# Binding the strands and loops of an IPT/TIG domain

How can a helix hold on to a surface made of short strands and loops? This site on an IPT/TIG domain-containing protein from Micromonosporaceae mixes small nonpolar side chains with threonines, aspartates and exposed backbone. Covering the nonpolar groups is favorable, but any polar group that loses its water in the process needs a new partner.

The target sequence is: MATTPTTRVTSLARSHRLDVDTAVYPAVNYEQLMGIEDLKLIEEVRVEEDEVYNDNGAMRETNTGYSWRLEGKLAYSTNLAGSAVDTIHAFLRTRFKAHRTGRVENAEFGIRIYNRNGLDDLHNCEGRVYVKSWTMPGGKGRDAIDIVLQGQGQLADIVNPVASLVPTVTGLDPATGAAAGGNHVNVYGSHFKPNGVPSVTDVDFGAVAADDFTVISDSHLVATAPAGSAGIVQVTVTTADGTSANTAADDYTYTA

The starting design, a 64-residue minibinder, is: SSVEELAEAYQEANRIGDLELAKVVLKALKGAEGDKDAQKFAELGFKRVERVEKKRKAEEKKKQ

A model of the two together, with the target as the first chain:
């Protein structure tokens, strides 16, 4: 008797990186797969009811299978030199050919997926796959490949290999100013410009947004203090990765 | 990428205090379908723009 598996589809597009282990066992050499779009993790759990009742007639279920796969679109292009196919794309195509011809032991390879910004989310994982399908959509479409990486065995949790990109504030100069505001404050910290991209969306003095700000480097920005009330507030920096934690280093004193 | 270029433009808009430029850039980032980070950036940016606009309007009223 067939049962409907529980299926979970998780979109990982642009929030996660996928690395491919190109080394020969037992070595490991993870390299990022560039050009992957619409990355999804599909997980299925199949269960069957036990024929023997427990707990005075209560039914039990037994997990009879777990499967997982990655699906995505590969923007198939040459390298930056314009003269050769990306080496990781070529690796994947070679693995597809091995699978297609029945050389299964030569078709498997390791992968890992992880949040590109170092966040500890539920989808930092590694496992083994083979390339199940490699399909060009056909017609007048773009040069994109629909790729399916079929999971083999367990999908294991890992520590994110990318350090956290949540910003920090480690100092202010000056750390005090008039309640009227309008003065410049140097804010020192980290992750204001991760990977060379300015990521700061706002700078707050307590609950009040800075009048303006300029990101100088990954570790330095200048903000114009807004008007406030006498007392101590915390200067925080916000990016899509989060808001800087409260520390003594972010205390700004408004004077009357 | 186009998202990176938009992030740079948002920083420039904030540097010069040009809220209308910031809104244009944030709208483009909001429209990046399938890019959750860009959409979150845009949502946070719009919240900042609203707060700064409100402050500017309040300051203009006090001068009248």
């Amino acid at each position: 008797m067939a049962t409907t598996p529980t299926t979970r589809v998780t979109s990982l597009a642009r929030s996660h990186r996928l690395d491919v282990d190109t080394a020969v066992y037992p070595a490991v050499n993870y390299e990022q797969l560039m050009g992957i779009e619409d990355l999804k993790l599909i997980e299925e759990v199949r269960v069957e009811e036990d024929e023997v009742y427990n707990d005075n007639g209560a039914m039990r279920e037994t997990n009879t299978g777990y499967s997982w796969r990655l699906e995505g679109k590969l923007a198939y292009s040459t390298n930056l030199a314009g003269s050769a196919v990306d080496t990781i794309h070529a690796f994947l195509r070679t693995r597809f050919k091995a699978h297609r011809t029945g050389r299964v032991e030569n078709a498997e390879f390791g992968i890992r997926i992880y949040n590109r910004n170092g966040l500890d989310d539920l989808h930092n994982c590694e496992g083994r796959v083979y390339v199940k399908s490699w399909t060009m959509p056909g017609g007048k479409g773009r040069d994109a490949i629909d790729i399916v990486l079929q999971g083999q065995g367990q999908l294991a949790d890992i520590v994110n290999p990318v350090a956290s990109l949540v910003p920090t504030v480690t100092g202010l100069d000056p750390a005090t100013g008039a309640a009227a505001g309008g003065n410049h404050v140097n804010v020192y910290g980290s992750h204001f410009k991760p990977n060379g991209v300015p990521s700061v969306t706002d700078v707050d003095f307590g609950a009040v947004a800075a009048d303006d700000f300029t990101v100088i480097s990954d570790s330095h920005l200048v903000a114009t203090a807004p008007a406030g009330s006498a007392g101590i507030v915390q200067v925080t920096v916000t990016t899509a990765d989060g808001t800087s934690a409260n520390t003594a280093a972010d205390d700004y004193t408004y004077t009357a | 990428s186009s998202v990176e270029e938009l992030a740079e433009a948002y920083q420039e808009a904030n540097r010069i205090g040009d809220l209308e430029l910031a809104k244009v850039v944030l709208k483009a980032l909001k429209g990046a379908e399938g890019d959750k980070d860009a959409q979150k950036f845009a949502e946070l940016g719009f919240k900042r723009v609203e707060r700064v606009e409100k402050k500017r309007k309040a300051e203009e009223k006090k001068k009248q």

Every structure and outcome here comes from a model's prediction, not from an experiment. Each step makes substitutions in the incumbent, the best design so far, and is judged against it. Target residues are always marked as such; all others belong to the binder.

## The contact face of helix 3

Does L44K deserve priority when choosing which binders to make? No, predicted binding falls sharply. L44, on helix 3, rests against target T201, a strand residue, and with lysine there the model cannot place the binder with confidence. A likely reason is that leucine covers the threonine at little cost, whereas lysine brings a charge into a sheltered spot.

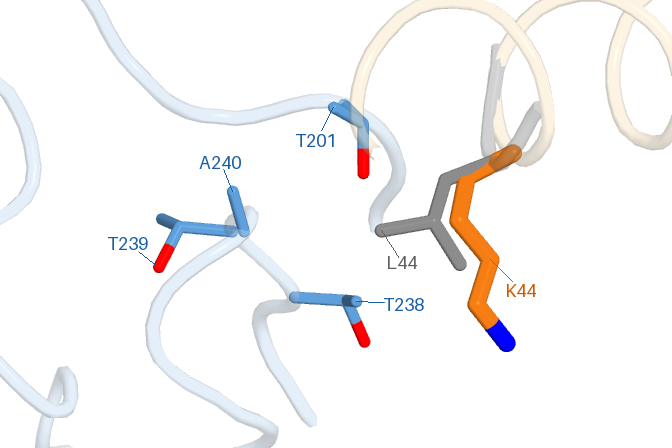
L44K is overlaid on the incumbent's pose near target T201 and T238, with the old side chain gray, the new one orange and target residues blue. The close-ups each come from a single predicted structure, whose polar contacts are dashed; only those that persist from model to model count as bonds in the text.

Would ordering K40Q with F41V give a better binder? No, the prediction is a far worse one. K40 lies against target A240 and hydrogen-bonds to its backbone, while F41 covers target S199 and T201. The variant has no reliable pose. Glutamine removes a charge and valine removes a broad ring, and either loss could be responsible.

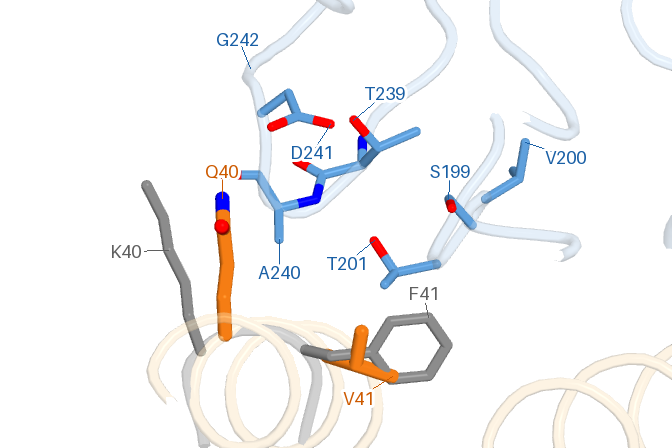
K40Q and F41V are overlaid on the incumbent's pose beside target S199, T201 and A240.

Does R51F make the binder hold the target better? No, it is predicted to bind much worse. R51 forms salt bridges with target D202 and D204, hydrogen-bonds to the backbone of target A207 and touches target A209. With phenylalanine, no convincing complex emerges. The ring offers neither charge nor a hydrogen-bond donor, which probably leaves these aspartates poorly partnered.

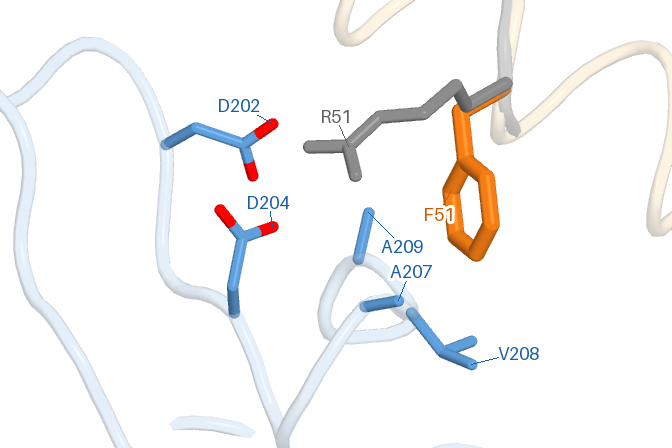
R51F is overlaid on the incumbent's pose near target D202, D204 and A209.

## Helix 1 and the edges of the site

In plain terms, does E4D help or harm binding? It helps, according to the model, and this variant becomes the incumbent. Position 4 on helix 1 touches the target's loop residue V197 both before and after. Aspartate keeps the negative charge on a side chain one carbon shorter, but the contacts do not explain the gain.

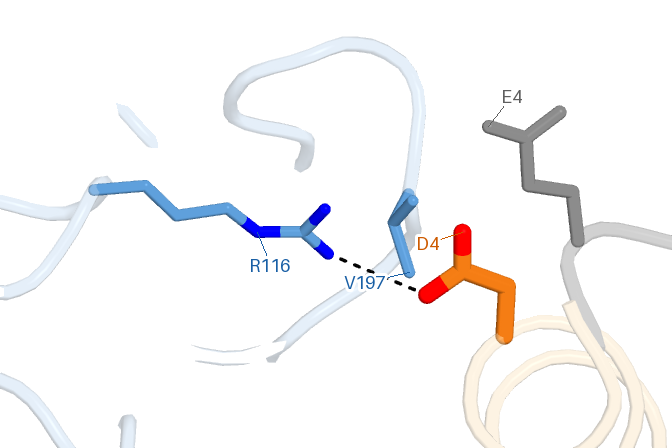
E4D is shown with target V197 and R116.

Should R15E with E33A move up the list of binders to make? No, computed binding drops steeply. R15 leans on target T214, whereas E33 sits in a binder loop with no lasting target contact. The variant's placement is uncertain. Charge reversal near a target strand carrying D211 and D212 is the natural suspect, although an effect of E33A cannot be excluded.

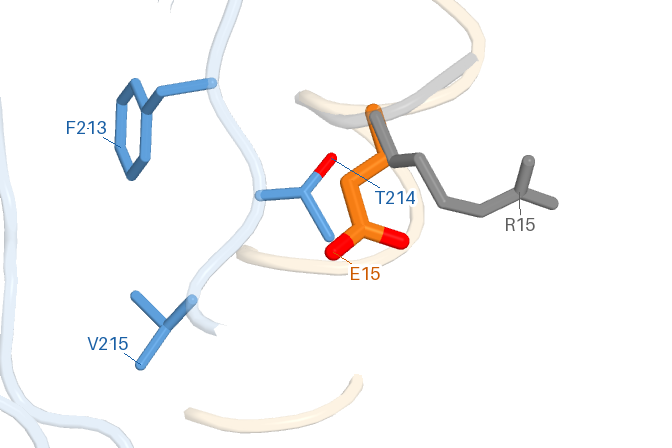
R15E is overlaid on the incumbent's pose beside target F213, T214 and V215.

Would E8W deliver a better binder than the incumbent? No, a worse one is expected. E8, on helix 1, contacts target P198. Tryptophan keeps that contact and also reaches target K193, but elsewhere the salt bridge between binder D35 and target R14 disappears. The bulky ring may shift the binder enough to cost more than it adds.

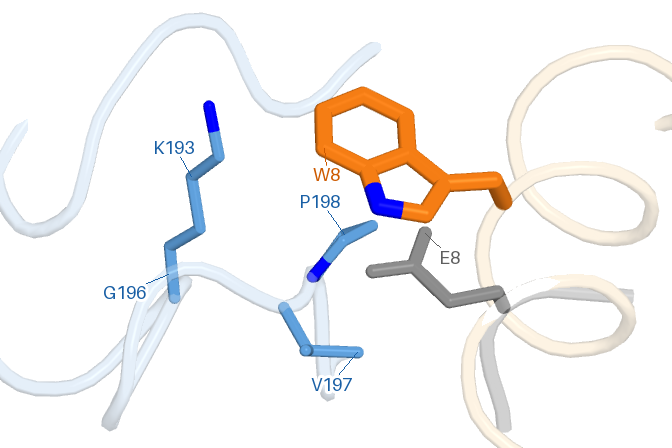
E8W is shown with target K193 and P198.

Do V3I and K40A together improve binding? No, modelled binding is far weaker. V3, on helix 1, only grazes target R14, and isoleucine makes no persistent contact. Alanine at 40 gives up both the packing and the backbone hydrogen bond with target A240, and the bridge from binder D35 to target R14 is also lost. Shortening the lysine plausibly matters most, but the pair does not isolate it.

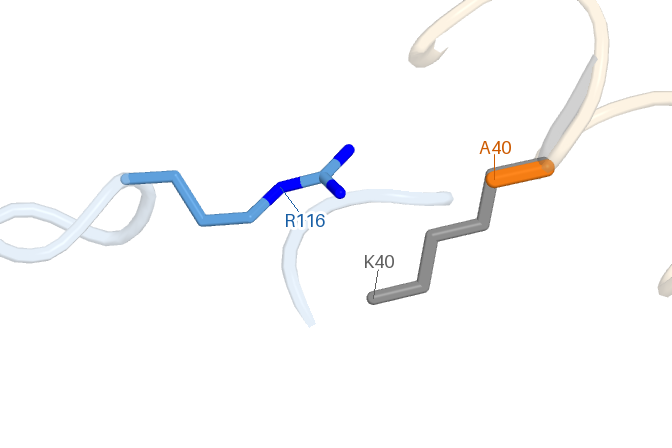
K40A is shown with target R116, the incumbent overlaid on the variant's pose.

## Around the target's strands and aspartates

Is N14E a help or a harm? It does great harm to predicted binding. N14, on helix 1, sits against target F213, and the glutamate variant finds no dependable pose. A longer, charged side chain probably fits badly beside an aromatic ring on an already acidic surface.

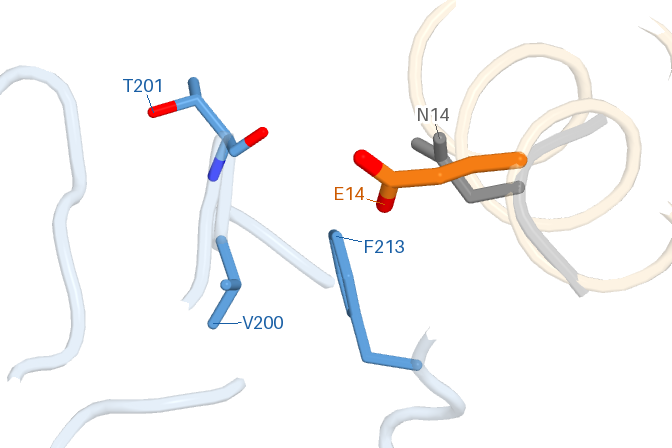
N14E is overlaid on the incumbent's pose near target V200, T201 and F213.

Is G45H worth prioritizing? No, expected binding falls a long way. G45, on helix 3, just brushes target T201, and with histidine the model cannot settle on a complex. A faint contact need not mean spare room: glycine may suit this position because its lack of a side chain lets the helix approach the strand.

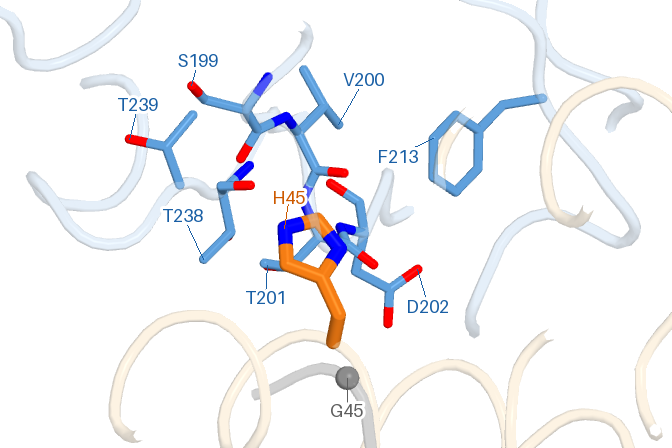
G45H is overlaid on the incumbent's pose near target T201, D202 and F213.

Would an order for R51K with K55R yield a better binder? Yes, the model predicts a better one, and both substitutions join E4D in the incumbent. Lysine at 51 keeps the salt bridges to target D202 and D204 but gives up the contacts with target A207 and A209. Arginine at 55, farther along helix 3, retains the bridge to target D211 and the hydrogen bond to the backbone of target A209, and adds packing against target V208. Both positions stay positive opposite the aspartates. The added packing may contribute, but the credit belongs to the pair.

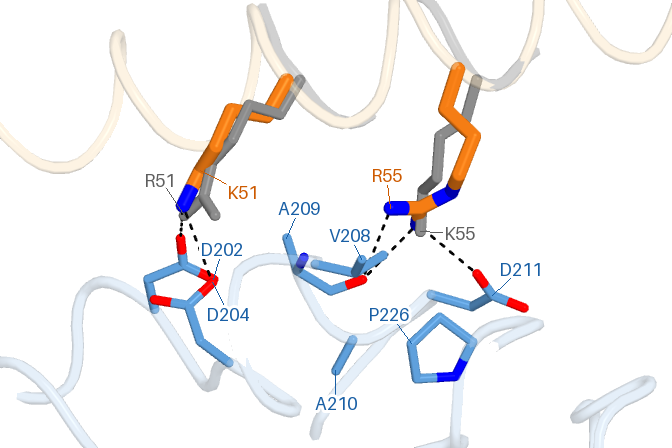
R51K and K55R are shown with target D202, D204, V208, A209 and D211.

Does combining Q11Y with K40F strengthen binding? No, it weakens greatly in the prediction. Q11, on helix 1, touches target P198 and hydrogen-bonds to the backbone of target V200. Tyrosine keeps these contacts, adds packing with target V200, F213 and V215, and bonds to the backbone of target S199. Phenylalanine at 40 still touches target A240 but loses the hydrogen bond.

Elsewhere, binder A7 meets target P198, binder E8 forms a salt bridge with target K193, and binder G34 makes a backbone hydrogen bond with target S11, while binder D4 leaves target V197. The added contacts do not explain the drop. Losing the lysine may matter, or the tyrosine may force a less favorable fit.

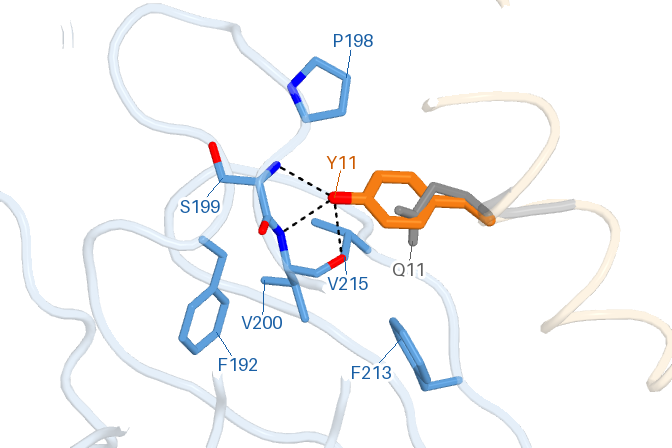
Q11Y is shown with target P198, S199, V200, F213 and V215, the incumbent overlaid on the variant's pose.

Put simply, do G45H and R55W help or hurt? They hurt computed binding badly. The incumbent has G45 close to target T201 and R55 engaging target V208, A209 and D211; the variant has no trustworthy pose. Tryptophan cannot form the salt bridge, but G45H is already very damaging alone, so this step says little about R55W.

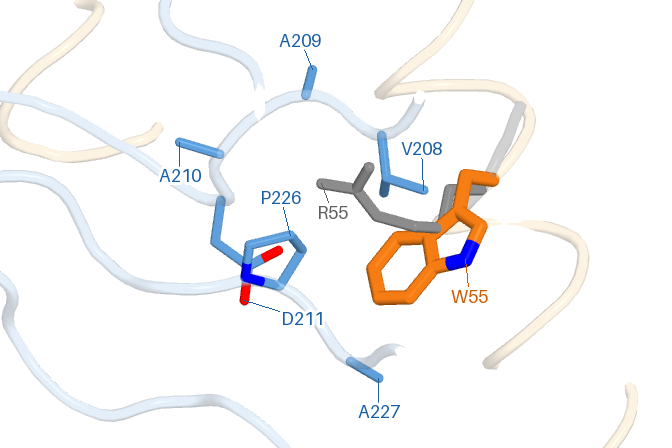
R55W is overlaid on the incumbent's pose beside target V208, A209 and D211.

Should Y10T with L44M be a priority? No, predicted binding is much lower. Y10, on helix 1, lies against target T201 and hydrogen-bonds to its backbone, and L44 meets the same residue from helix 3. The model is unsure where the variant sits. Threonine is probably too short to stand in for tyrosine, and methionine is more flexible than leucine, but their effects cannot be separated.

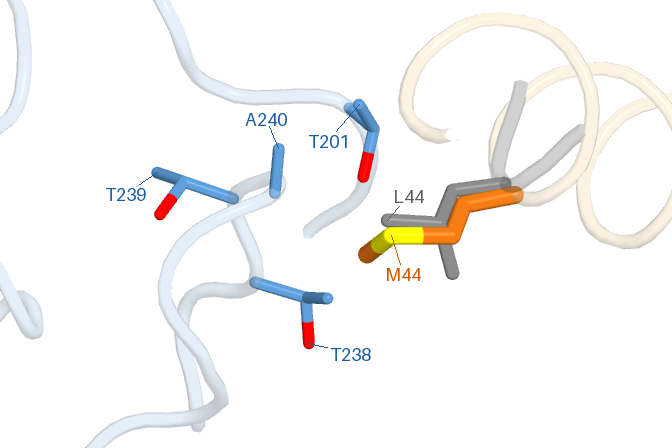
L44M is overlaid on the incumbent's pose near target T201 and T238.

Would K40E with L44T be a better binder to order? No, it is expected to be far worse. These substitutions replace the side chains that meet target A240 and T201, and no well-defined complex results. Glutamate cannot donate lysine's hydrogen bond, and threonine offers less nonpolar surface than leucine. Either or both could account for the loss.

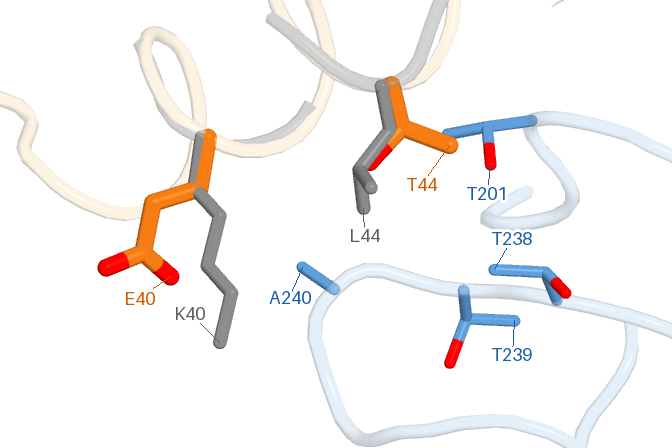
K40E and L44T are overlaid on the incumbent's pose near target T201, T238 and A240.

## Between target F213 and A240

Does R15K make the binder bind better? No, predicted binding stays about the same, and the incumbent keeps R15. Lysine preserves the contact with target T214, and a hydrogen bond appears between its backbone and that of target F213. This suggests that either long, positive side chain serves here.

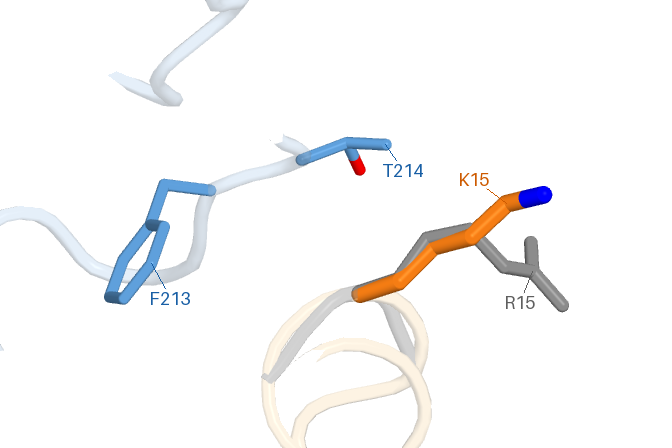
R15K is shown with target F213 and T214, the incumbent overlaid on the variant's pose.

Does D37F help binding or harm it? It helps in the prediction and is carried into the incumbent. D37, on helix 3, forms a salt bridge with target R116 in the starting design, but by this step it merely skims target A240. Phenylalanine settles against target V197 and A240. Meanwhile binder D4 moves from target V197 to target P198, which binder A7 now touches and binder Q11 leaves. The gain plausibly comes from replacing an underused charge with a ring that covers nonpolar loop residues.

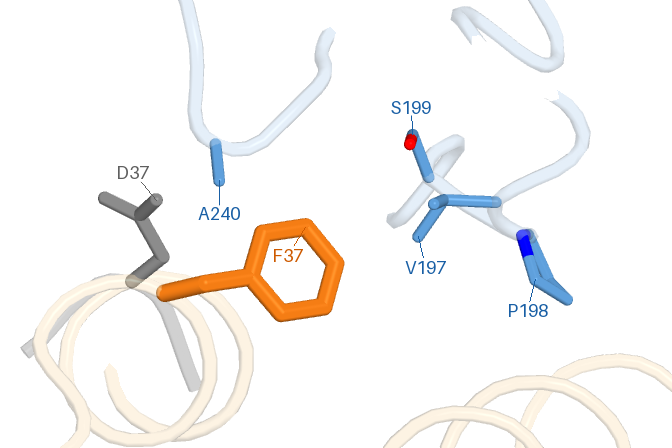
D37F is shown with target V197, P198 and A240, the previous incumbent overlaid on the variant's pose.

Does K40W with G45N merit priority? No, modelled binding falls heavily. In this incumbent K40 rests on target A240 without its earlier hydrogen bond, and G45 lightly touches target T201. The variant cannot be placed reliably. Both substitutions add bulk where helix 3 faces the target, so crowding is a reasonable inference, though neither can be singled out.

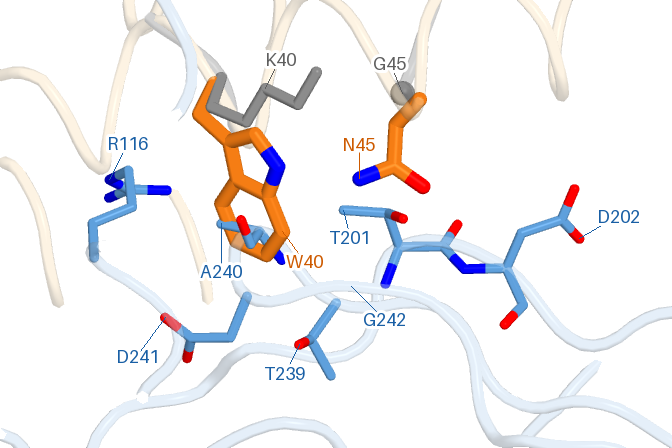
K40W and G45N are overlaid on the incumbent's pose near target T201, D202 and A240.

Would choosing R48N give a better binder? No, the model expects a worse one. R48, on helix 3, lies against target D202 and F213, forms a salt bridge with that aspartate, and hydrogen-bonds to the backbone of target A210 and D211. Asparagine retains only the packing with target D202. Binder N14 gains a hydrogen bond to the backbone of target F213, apparently too little to make up for arginine's reach and charge.

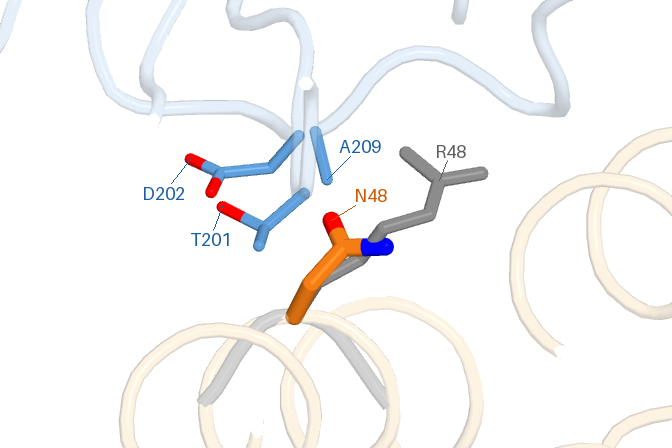
R48N is shown with target T201, D202 and A209, the incumbent overlaid on the variant's pose.

## The interface as a whole

The best design in the series carries E4D, D37F, R51K and K55R, and its predicted binding is far better than that of the start, with a confidently modelled interface.

Its sequence is: SSVDELAEAYQEANRIGDLELAKVVLKALKGAEGDKFAQKFAELGFKRVEKVEKRRKAEEKKKQ

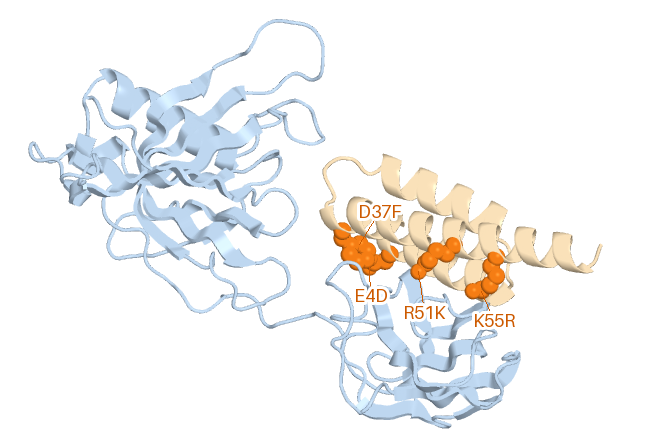
The whole final complex is shown with the target pale blue, the binder pale orange and the side chains that differ from the start as orange spheres.

At the center of the site, the predictions favor uncharged cover for target T201: aromatic Y10 and F41, aliphatic L44, and glycine at 45. Toward target D202, D204 and D211, they favor long, positive side chains, with arginine at 48 and the pairing of K51 with R55. At the edges, they favor phenylalanine at 37 against target V197 and A240, aspartate over glutamate at 4, and either arginine or lysine at 15. Lysine is the safest choice at 40, although every replacement there comes with a second substitution.

The predictions disfavor lysine at 44, glutamate at 14 beside target F213, bulk at 45, tryptophan at 8, and loss of the positive side chain at 48 or 51. Overall, they favor a close, uncharged fit over the central threonine, flanked by positive groups that reach the target's aspartates and backbone.